Fitting an antibody to a PIN domain protein

The surface this antibody covers is a mostly helical patch on a PIN domain-containing protein from Bacillales, where acidic and polar side chains sit among leucines and isoleucines. All structures and binding outcomes here are computed, and none has been measured.

Target sequence: MAERKSGEMKQYTIDTNVLRYKANSKAEPSHKKAAKLFWKQVIQEIQDGEAIIGVPQEVIRELKFQSSTLSPKENEHISDLLEPCQEVLPDLANINIEHKIREMSAYVRSEFTTVVDERKMEYPAVADSRILHAAYYSDSVLVTSNIKEFLLYPLLFDDWNRLYDLLNKEYVNIPTELYQEIHKDPFFKSLLSDFHGLNQAIEDNEQPDT

Starting antibody Fv: VH: EVQLQQSGPELVKPGASVKMSCKASGYTLIDQNMHWVKQKPGQGLEWIGYINLVFGVTKYNEKFKGKATLTSDKSSSTAYMELSSLTSEDSAVYYCARAVNSIYWGQGTLVTVSA VL: DIVMTQSPATLSVTPGDRVSLSCRASQSIGKFLHWYRQKSHESPRLLIKYASQLESGIPSRFSGSGSGSDFTLSINSVEPEDVGVYYCQNAYKYPRTFGSGTKLEIK

This is the structural model for those sequences.
């Protein structure tokens, strides 16, 4: 696996809690501190031209539905945080890709459970699958506090440091031997090939009409 | 491409109120912060505030609290600004601007306050 | 509020000249500074974001530099279409604040 080079444009894709832990005055103090440190780092990278933050459409949908139950100050903080962010396109409510992501996650969880038990992989919900897909489509580092829901994500790439644990302030990587074992598995290869094919079809259909 | 279309010029009397609009056209799933900026004739730019078109949240420059009121209609992607208790100091061009990925400006609404 | 001070107020130049416009913030704003140009009877247009990042579609003769409290917009070869008023904007804190502008004129 290759490590991402320092100084190249880095794309982050964030989930809802990356915003909520920063904005919520009642957030667990350690979670809020972790979110503050991440935002400070990323804002520095943005102003230096080294990073872009992407926000998945699913995260915007979640925030919109939550807005009526959040305090006015929390909604204001979220609005401020979203200002430097970019919307991730295309529309990611694609049932075939969502199914494929969940199928791949279920397969890895079932067939390699002993090897990944320290990181108890979870079966991702539909919302998590959409967020994962947005990150993949934008070739991003995925930033989350819900690592177990996203352990498939590093397996979709051939380089390091794709999944960032907000709370522990560290990248989560699949151990090399396990990565190689999973990628040699014929059925996983077939699922991954299907996944790439589905994504290629989306990319072809989303070209601008200009 | 996102375009911002503002309502036409207004000629109003001192003490009255005026309400102007800014409509986003073009496709967008996220109608984020719509900013408003004042420019008096031959002068610089003054930030009034923003309204978030998705969440309905407003933020005001303290100088314009009580003078400007920002509202929106989510179904039509339209932001509104109402100016109250108009005086000659309110005669200006008022711009809306959107800061999503880049900064796009409307064409401006001229408000003239004249007795 | 962060006060943005621009100089000079007016700059009269000949096409082809290299020019520099200055902007100073009353406190450190990092690189959270944007530059706009406003042509006569038009709305402002973003030229440079985050002090030095040229906006898509803006000619490469424009460049920005600076960090903290002192910023410079440079035009390495002025063209007649560059006439207008140039504003810097604090993008670090609310309220957003603008400089008073530098008017660029052709002799």
């Amino acid at each position: 696996m290759a490590e991402r080079k320092s100084g190249e444009m880095k794309q982050y894709t964030i989930d809802t809690n990356v915003l909520r832990y920063k904005a919520n005055s009642k957030a667990e103090p350690s979670h809020k501190k972790a979110a503050k440190l991440f935002w400070k780092q990323v804002i520095q990278e943005i102003q230096d031209g080294e990073a872009i933050i992407g926000v998945p459409q699913e995260v915007i949908r979640e925030l919109k539905f939550q807005s009526s139950t959040l305090s006015p100050k929390e909604n204001e903080h979220i609005s401020d945080l979203l200002e430097p962010c970019q919307e991730v396109l295309p529309d990611l409510a694609n049932i075939n890709i969502e199914h494929k992501i969940r199928e791949m996650s279920a397969y890895v969880r079932s067939e390699f459970t002993t090897v990944v038990d320290e990181r108890k992989m979870e079966y991702p919900a539909v919302a998590d699958s959409r967020i994962l897909h947005a990150a993949y489509y934008s070739d991003s580092v995925l930033v989350t506090s819900n690592i177990k829901e996203f352990l498939l994500y590093p397996l979709l790439f051939d380089d390091w440091n794709r999944l960032y644990d907000l709370l522990n302030k560290e990248y989560v990587n699949i151990p090399t031997e396990l990565y190689q074992e999973i990628h040699k598995d014929p059925f996983f290869k077939s699922l991954l090939s299907d996944f790439h094919g589905l994504n290629q079809a989306i990319e072809d259909n989303e070209q601008p009409d200009t | 491409e996102v375009q911002l279309q503002q309502s036409g010029p207004e000629l109003v009397k001192p003490g009255a109120s005026v309400k102007m609009s800014c409509k986003a056209s073009g496709y967008t799933l996220i109608d984020q912060n719509m900013h408003w900026v004042k420019q008096k004739p031959g002068q610089g730019l003054e930030w009034i505030g923003y309204i978030n078109l998705v969440f309905g949240v407003t933020k005001y420059n303290e100088k314009f609290k009580g003078k400007a009121t920002l509202t929106s209609d989510k179904s039509s992607s339209t932001a509104y600004m109402e100016l109250s208790s108009l005086t000659s100091e309110d005669s200006a061009v008022y711009y809306c601007a959107r800061a999503v990925n880049s900064i796009y400006w409307g064409q401006g609404t001229l408000v003239t306050v004249s007795a | 509020d962060i006060v943005m001070t621009q100089s000079p107020a007016t700059l009269s130049v000949t096409p082809g000249d290299r020019v520099s416009l200055s902007c100073r913030a009353s406190q450190s704003i990092g690189k959270f500074l944007h530059w706009y140009r406003q042509k006569s009877h038009e709305s402002p247009r973003l030229l440079i974001k985050y002090a030095s990042q040229l906006e898509s579609g803006i000619p490469s003769r424009f460049s920005g530099s600076g960090s903290g409290s002192d910023f410079t917009l440079s035009i390495n070869s002025v063209e007649p279409e560059d006439v207008g008023v140039y504003y810097c904007q604090n993008a670090y804190k609310y309220p957003r604040t603008f400089g008073s502008g530098t008017k660029l004129e052709i002799k």

Numbering runs sequentially along each chain. Antibody residues are marked heavy or light, and unmarked ones belong to the target. Each variant is built on and compared with the current lead, initially the starting design.

What does light I29->L + light Y94->P do?

Prediction: The variant is inferior by the score. Light position 29, in CDR-L1, makes no lasting contact either way, while proline in CDR-L3 gives up tyrosine's faint touch on D80 and E83. Such small differences leave the result largely unexplained.

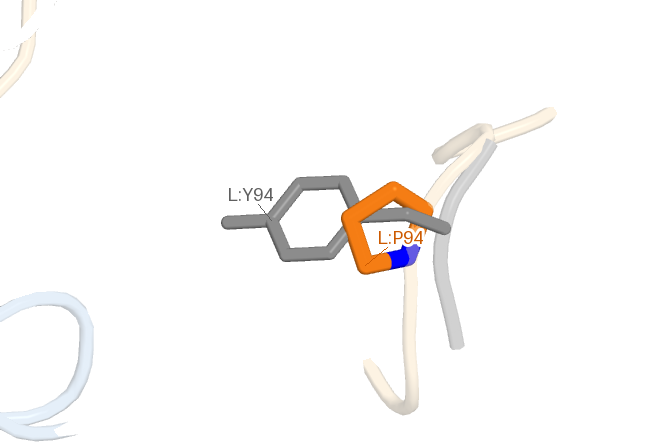
Light Y94->P, old binder overlaid on the new pose, with the old side chain gray, the new one orange and no target residue (otherwise blue) near enough to draw. Throughout, dashed lines are the polar contacts of just the one model drawn; the text goes by what most predictions agree on, which may be fewer bonds.

How does heavy K59->H fare in CDR-H2?

Prediction: It comes out about level, so lysine stays. Histidine still rests against E76, but trades salt bridges with E76 and D80 for a hydrogen bond to D80. Heavy Y50 gains a bond to the D80 backbone while heavy N52 lets go of S79, so gains may offset losses.

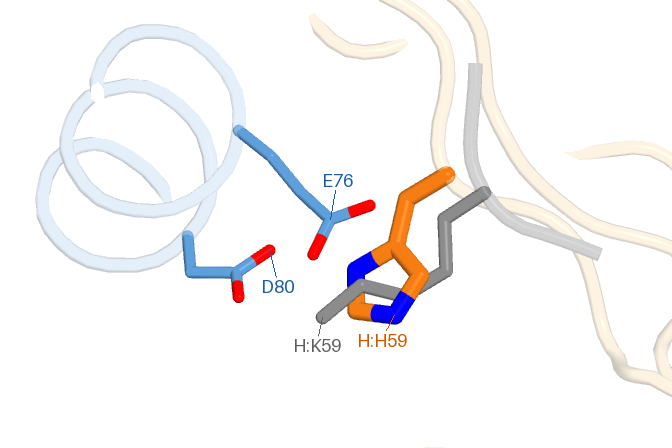
Heavy K59->H beside target E76 and D80.

What about heavy Y50->H, in the same loop?

Prediction: By the score, this is far inferior. Tyrosine hydrogen-bonds to D80, whereas with histidine the antibody cannot be placed reliably. The shorter side chain may fail to reach the acid.

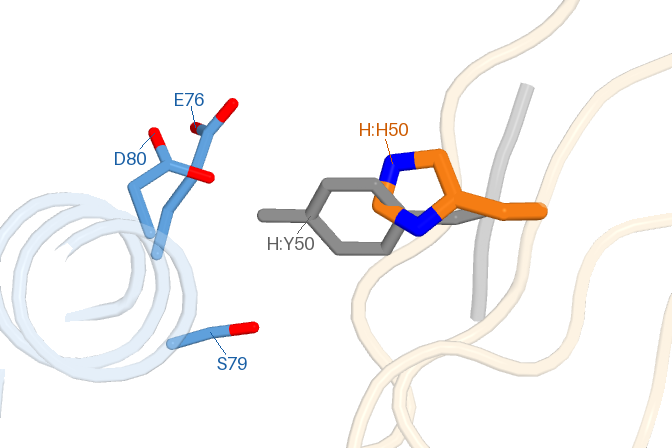
Heavy Y50->H with target E76, S79 and D80.

Does heavy V57->T make a difference?

Prediction: The score is essentially unchanged, and valine stays. Threonine, similar in shape, keeps this CDR-H2 position against N75 and E76. Its hydroxyl adds a hydrogen bond to S79 without evident benefit.

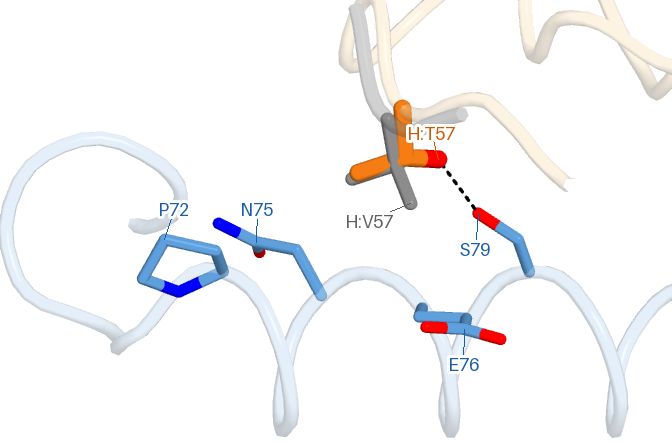
Heavy V57->T near target P72, N75, E76 and S79.

What comes of heavy N52->L + heavy V57->I?

Prediction: The pair is far inferior by the score. In the current lead, heavy N52 hydrogen-bonds to S79 and heavy V57 lies against N75 and E76, but the variant has no dependable placement. Added greasy bulk may suit this polar stretch poorly, though neither change is tested alone.

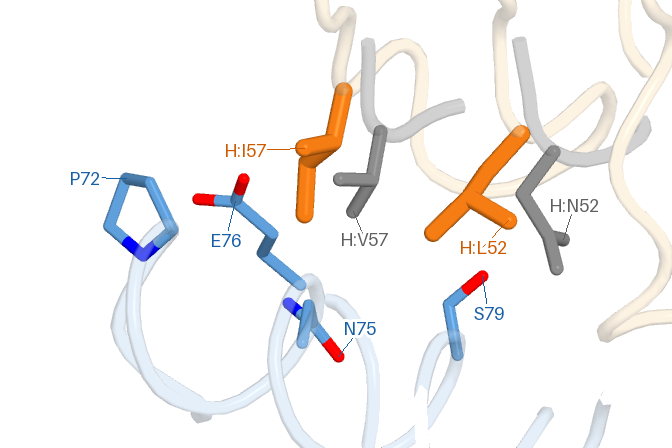
Heavy N52->L + heavy V57->I with target P72, N75, E76 and S79.

How does CDR-H2 respond to heavy F55->L?

Prediction: Superior by the score, this becomes the current lead. Phenylalanine contacts L63, S67, I78 and L82, and leucine keeps L63 and I78. Heavy V57 gains S79, while heavy I30 leaves I60. A smaller hydrophobic side chain may let the loop settle more comfortably.

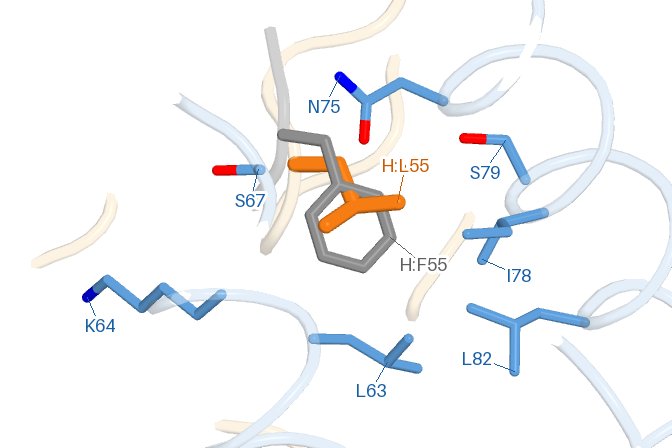
Heavy F55->L among target residues including L63, S67, I78 and L82.

What happens with heavy L55->M + light Q53->E?

Prediction: The result is far inferior by the score. Methionine keeps I78 but exchanges L63 for S67. In CDR-L2, glutamate loses glutamine's hydrogen bonds to the I46 and Q47 backbone, and light Y50 slips off Q47. Glutamate cannot donate to backbone carbonyls, a plausible cost, but either change could be responsible.

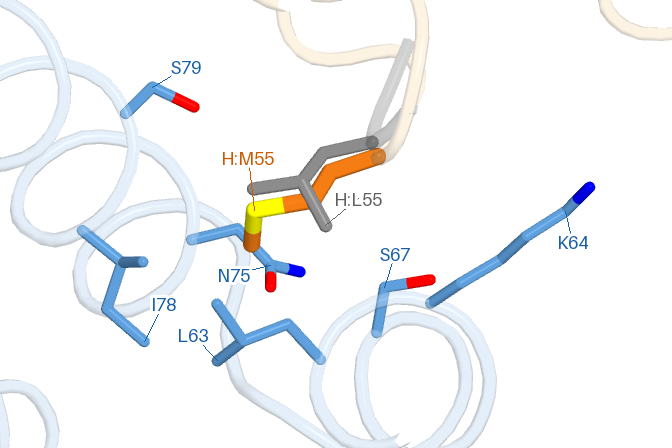
Heavy L55->M with target residues including L63, S67 and I78.

Does heavy L29->M matter in CDR-H1?

Prediction: It roughly ties the current lead and is not kept. Leucine only grazes E87 and methionine finds no stable partner, so little seems to be at stake.

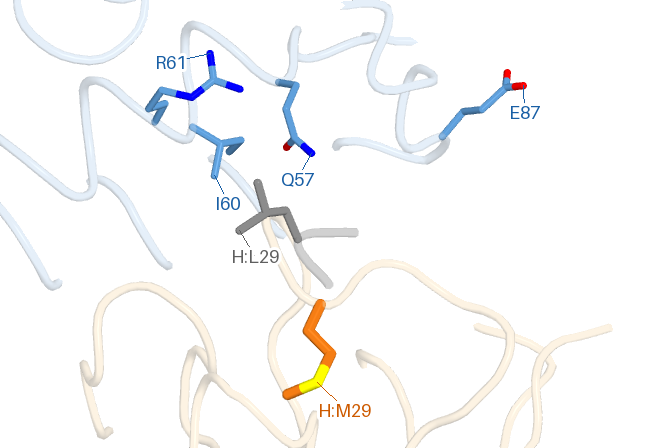
Heavy L29->M near target Q57, I60, R61 and E87.

And heavy L29->F?

Prediction: Again the score hardly moves, and leucine remains. The ring makes no persistent contact, consistent with a position at the rim of the interface.

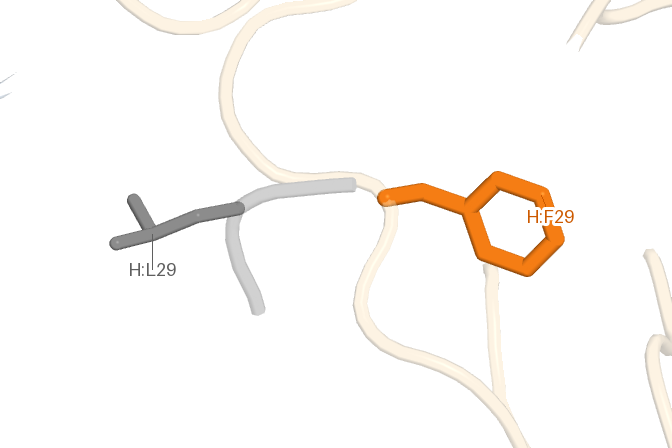
Heavy L29->F, old binder overlaid on the new pose, with no target residue near enough to draw.

Where does heavy L55->Q land?

Prediction: Glutamine is far inferior by the score. Leucine nestles against L63 and I78, while the variant yields no trustworthy arrangement of the complex. A polar amide is probably costly to bury against those hydrocarbon side chains.

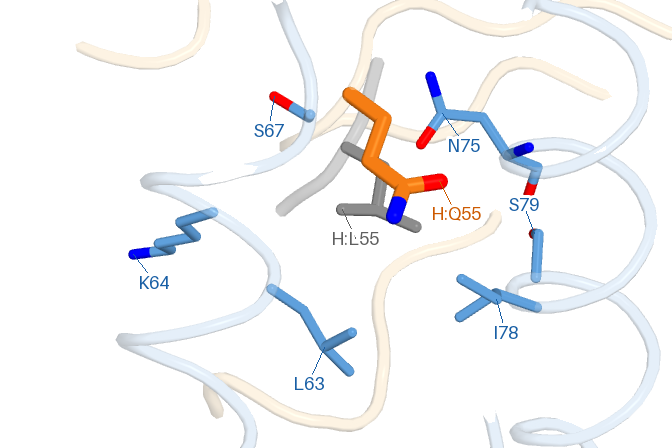
Heavy L55->Q with target residues including L63 and I78.

What is the effect of heavy V57->S?

Prediction: Serine is superior by the score and joins the current lead. Valine leans on N75, E76 and S79; serine keeps N75 and hydrogen-bonds to S79, which heavy N33 now also presses against. Threonine makes that bond without a gain, so serine's smaller size may matter, although it is tested with heavy L55 already in place.

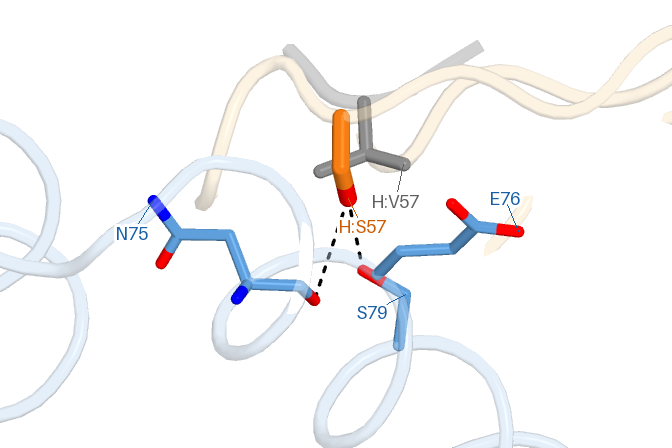
Heavy V57->S beside target N75, E76 and S79.

How does heavy Q32->R + light Y50->W compare?

Prediction: This variant is inferior by the score. Arginine in CDR-H1 preserves bonds to the L82 and C85 backbone and adds packing against L82, while tryptophan in CDR-L2 still covers I46 and Q47. Light K31 loses its backbone hydrogen bond to Q47, perhaps through a shift caused by either larger residue.

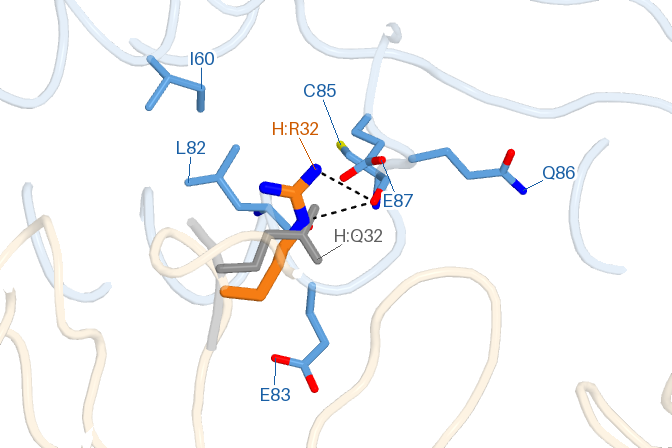
Heavy Q32->R with target residues including L82, E83 and C85.

What does light K31->S do in CDR-L1?

Prediction: By the score, it is inferior. Serine retains the packing and backbone hydrogen bond with Q47 but loses the salt bridge to D48, suggesting that the positive charge is useful.

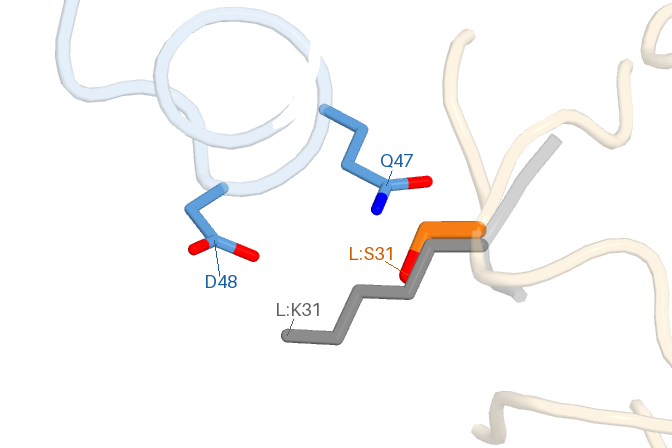
Light K31->S beside target Q47 and D48.

What follows from heavy H35->R + light Y94->R?

Prediction: Together they are far inferior by the score. Heavy R35 replaces a hydrogen bond to E83 with a salt bridge, light R94 turns a glancing contact into a bridge with D80, and light R96 also pairs with E83. However, heavy K59 loses its bridge to D80, heavy Q32 its bond to C85, and heavy N33 its packing against S79. The arginines may crowd a polar network that already serves these acids.

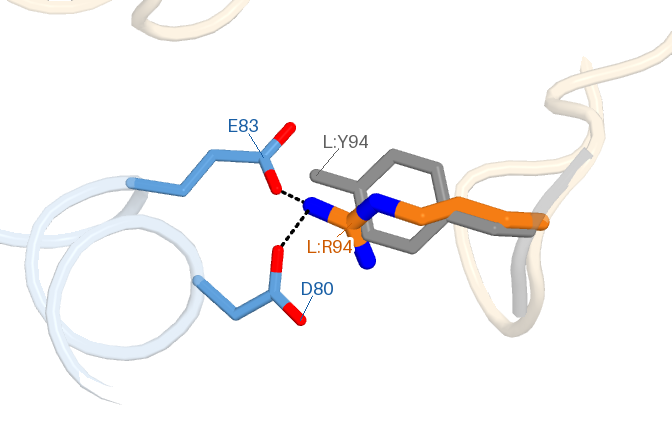
Light Y94->R with target D80 and E83.

How about heavy Y50->V?

Prediction: Valine proves far inferior by the score. Tyrosine's packing against S79 and bond to D80 both vanish, and heavy D31 ends up near the like-charged E83. Taken with the histidine variant, this suggests the site needs tyrosine's reach and hydroxyl.

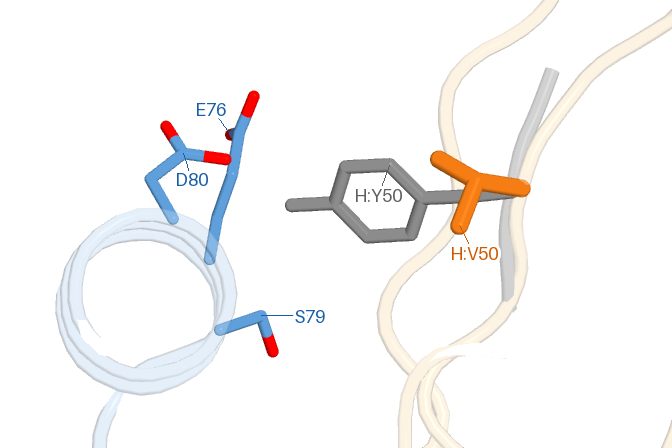
Heavy Y50->V with target E76, S79 and D80.

What does heavy L29->S + heavy D31->F do in CDR-H1?

Prediction: The pair is superior by the score and is carried forward. Serine, like leucine, only skims the target. Aspartate has no steady partner, whereas phenylalanine lies against V55, I60, L82, C85, Q86 and E87. Filling this partly hydrophobic patch is a plausible explanation, but no variant separates the two changes.

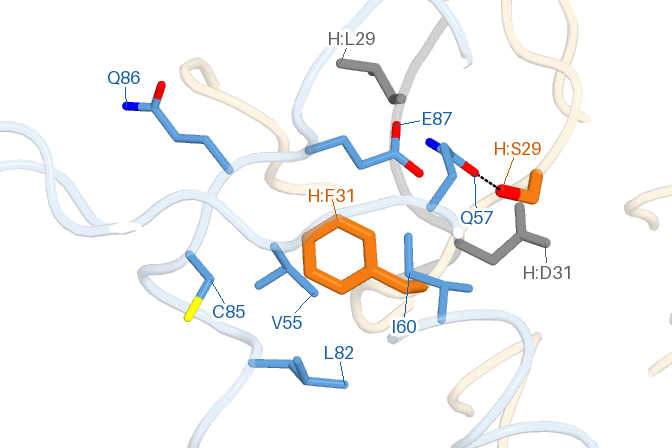
Heavy L29->S + heavy D31->F with target residues including V55, I60, L82, C85 and E87.

How does heavy N101->D fare in CDR-H3?

Prediction: It is about even by the score, so asparagine stays. Aspartate loses both the hydrogen bond and the packing with Q86, and the contacts do not explain why this costs so little.

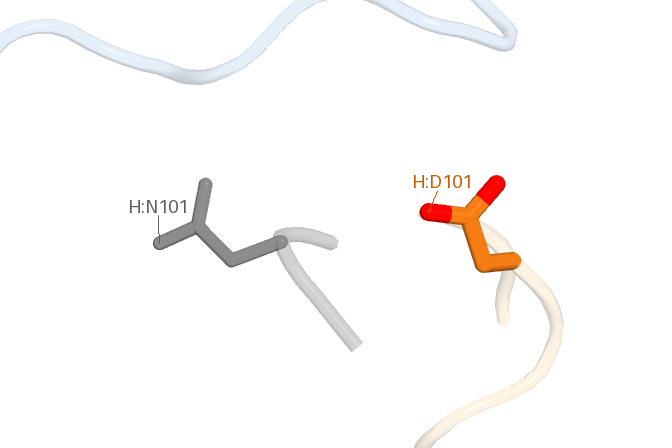
Heavy N101->D, old binder overlaid on the new pose, with no target residue near enough to draw.

The best design overall carries heavy L29->S + heavy D31->F + heavy F55->L + heavy V57->S. It is far superior to the start by the score, and its interface is predicted with confidence.

Final antibody Fv: VH: EVQLQQSGPELVKPGASVKMSCKASGYTSIFQNMHWVKQKPGQGLEWIGYINLVLGSTKYNEKFKGKATLTSDKSSSTAYMELSSLTSEDSAVYYCARAVNSIYWGQGTLVTVSA VL: DIVMTQSPATLSVTPGDRVSLSCRASQSIGKFLHWYRQKSHESPRLLIKYASQLESGIPSRFSGSGSGSDFTLSINSVEPEDVGVYYCQNAYKYPRTFGSGTKLEIK

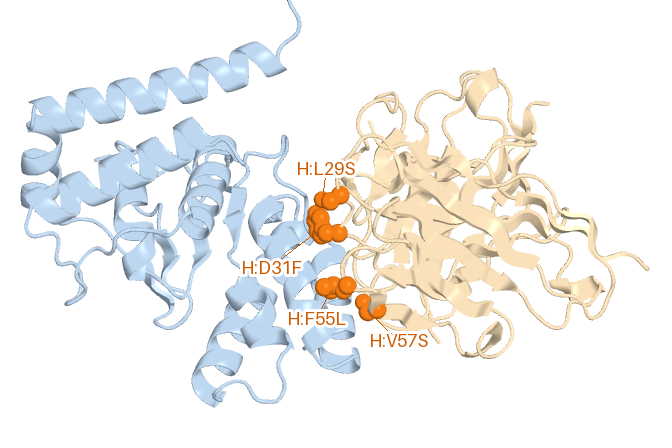
The whole final complex, target pale blue and binder pale orange, with side chains that differ from the start as orange spheres.

For this target, the predictions favor a polar center with hydrophobic packing beside it. At the center, tyrosine at heavy 50 reaches D80, a small serine at heavy 57 bonds to S79, and heavy N33 and heavy H35 engage E83. Beside it, they favor leucine at heavy 55 against L63 and I78, and phenylalanine at heavy 31 near I60 and L82, the latter tested only with serine at heavy 29. On the light chain, they favor keeping light K31 opposite D48 and, less certainly, the hydrogen-bond donor light Q53. Heavy 29, 59 and 101 tolerate the replacements tried.

The predictions argue against shortening heavy Y50 or making heavy 55 polar. On the evidence of paired changes, they also disfavor greasy bulk at heavy 52 and 57, and extra arginines around D80 and E83, even when these form new salt bridges.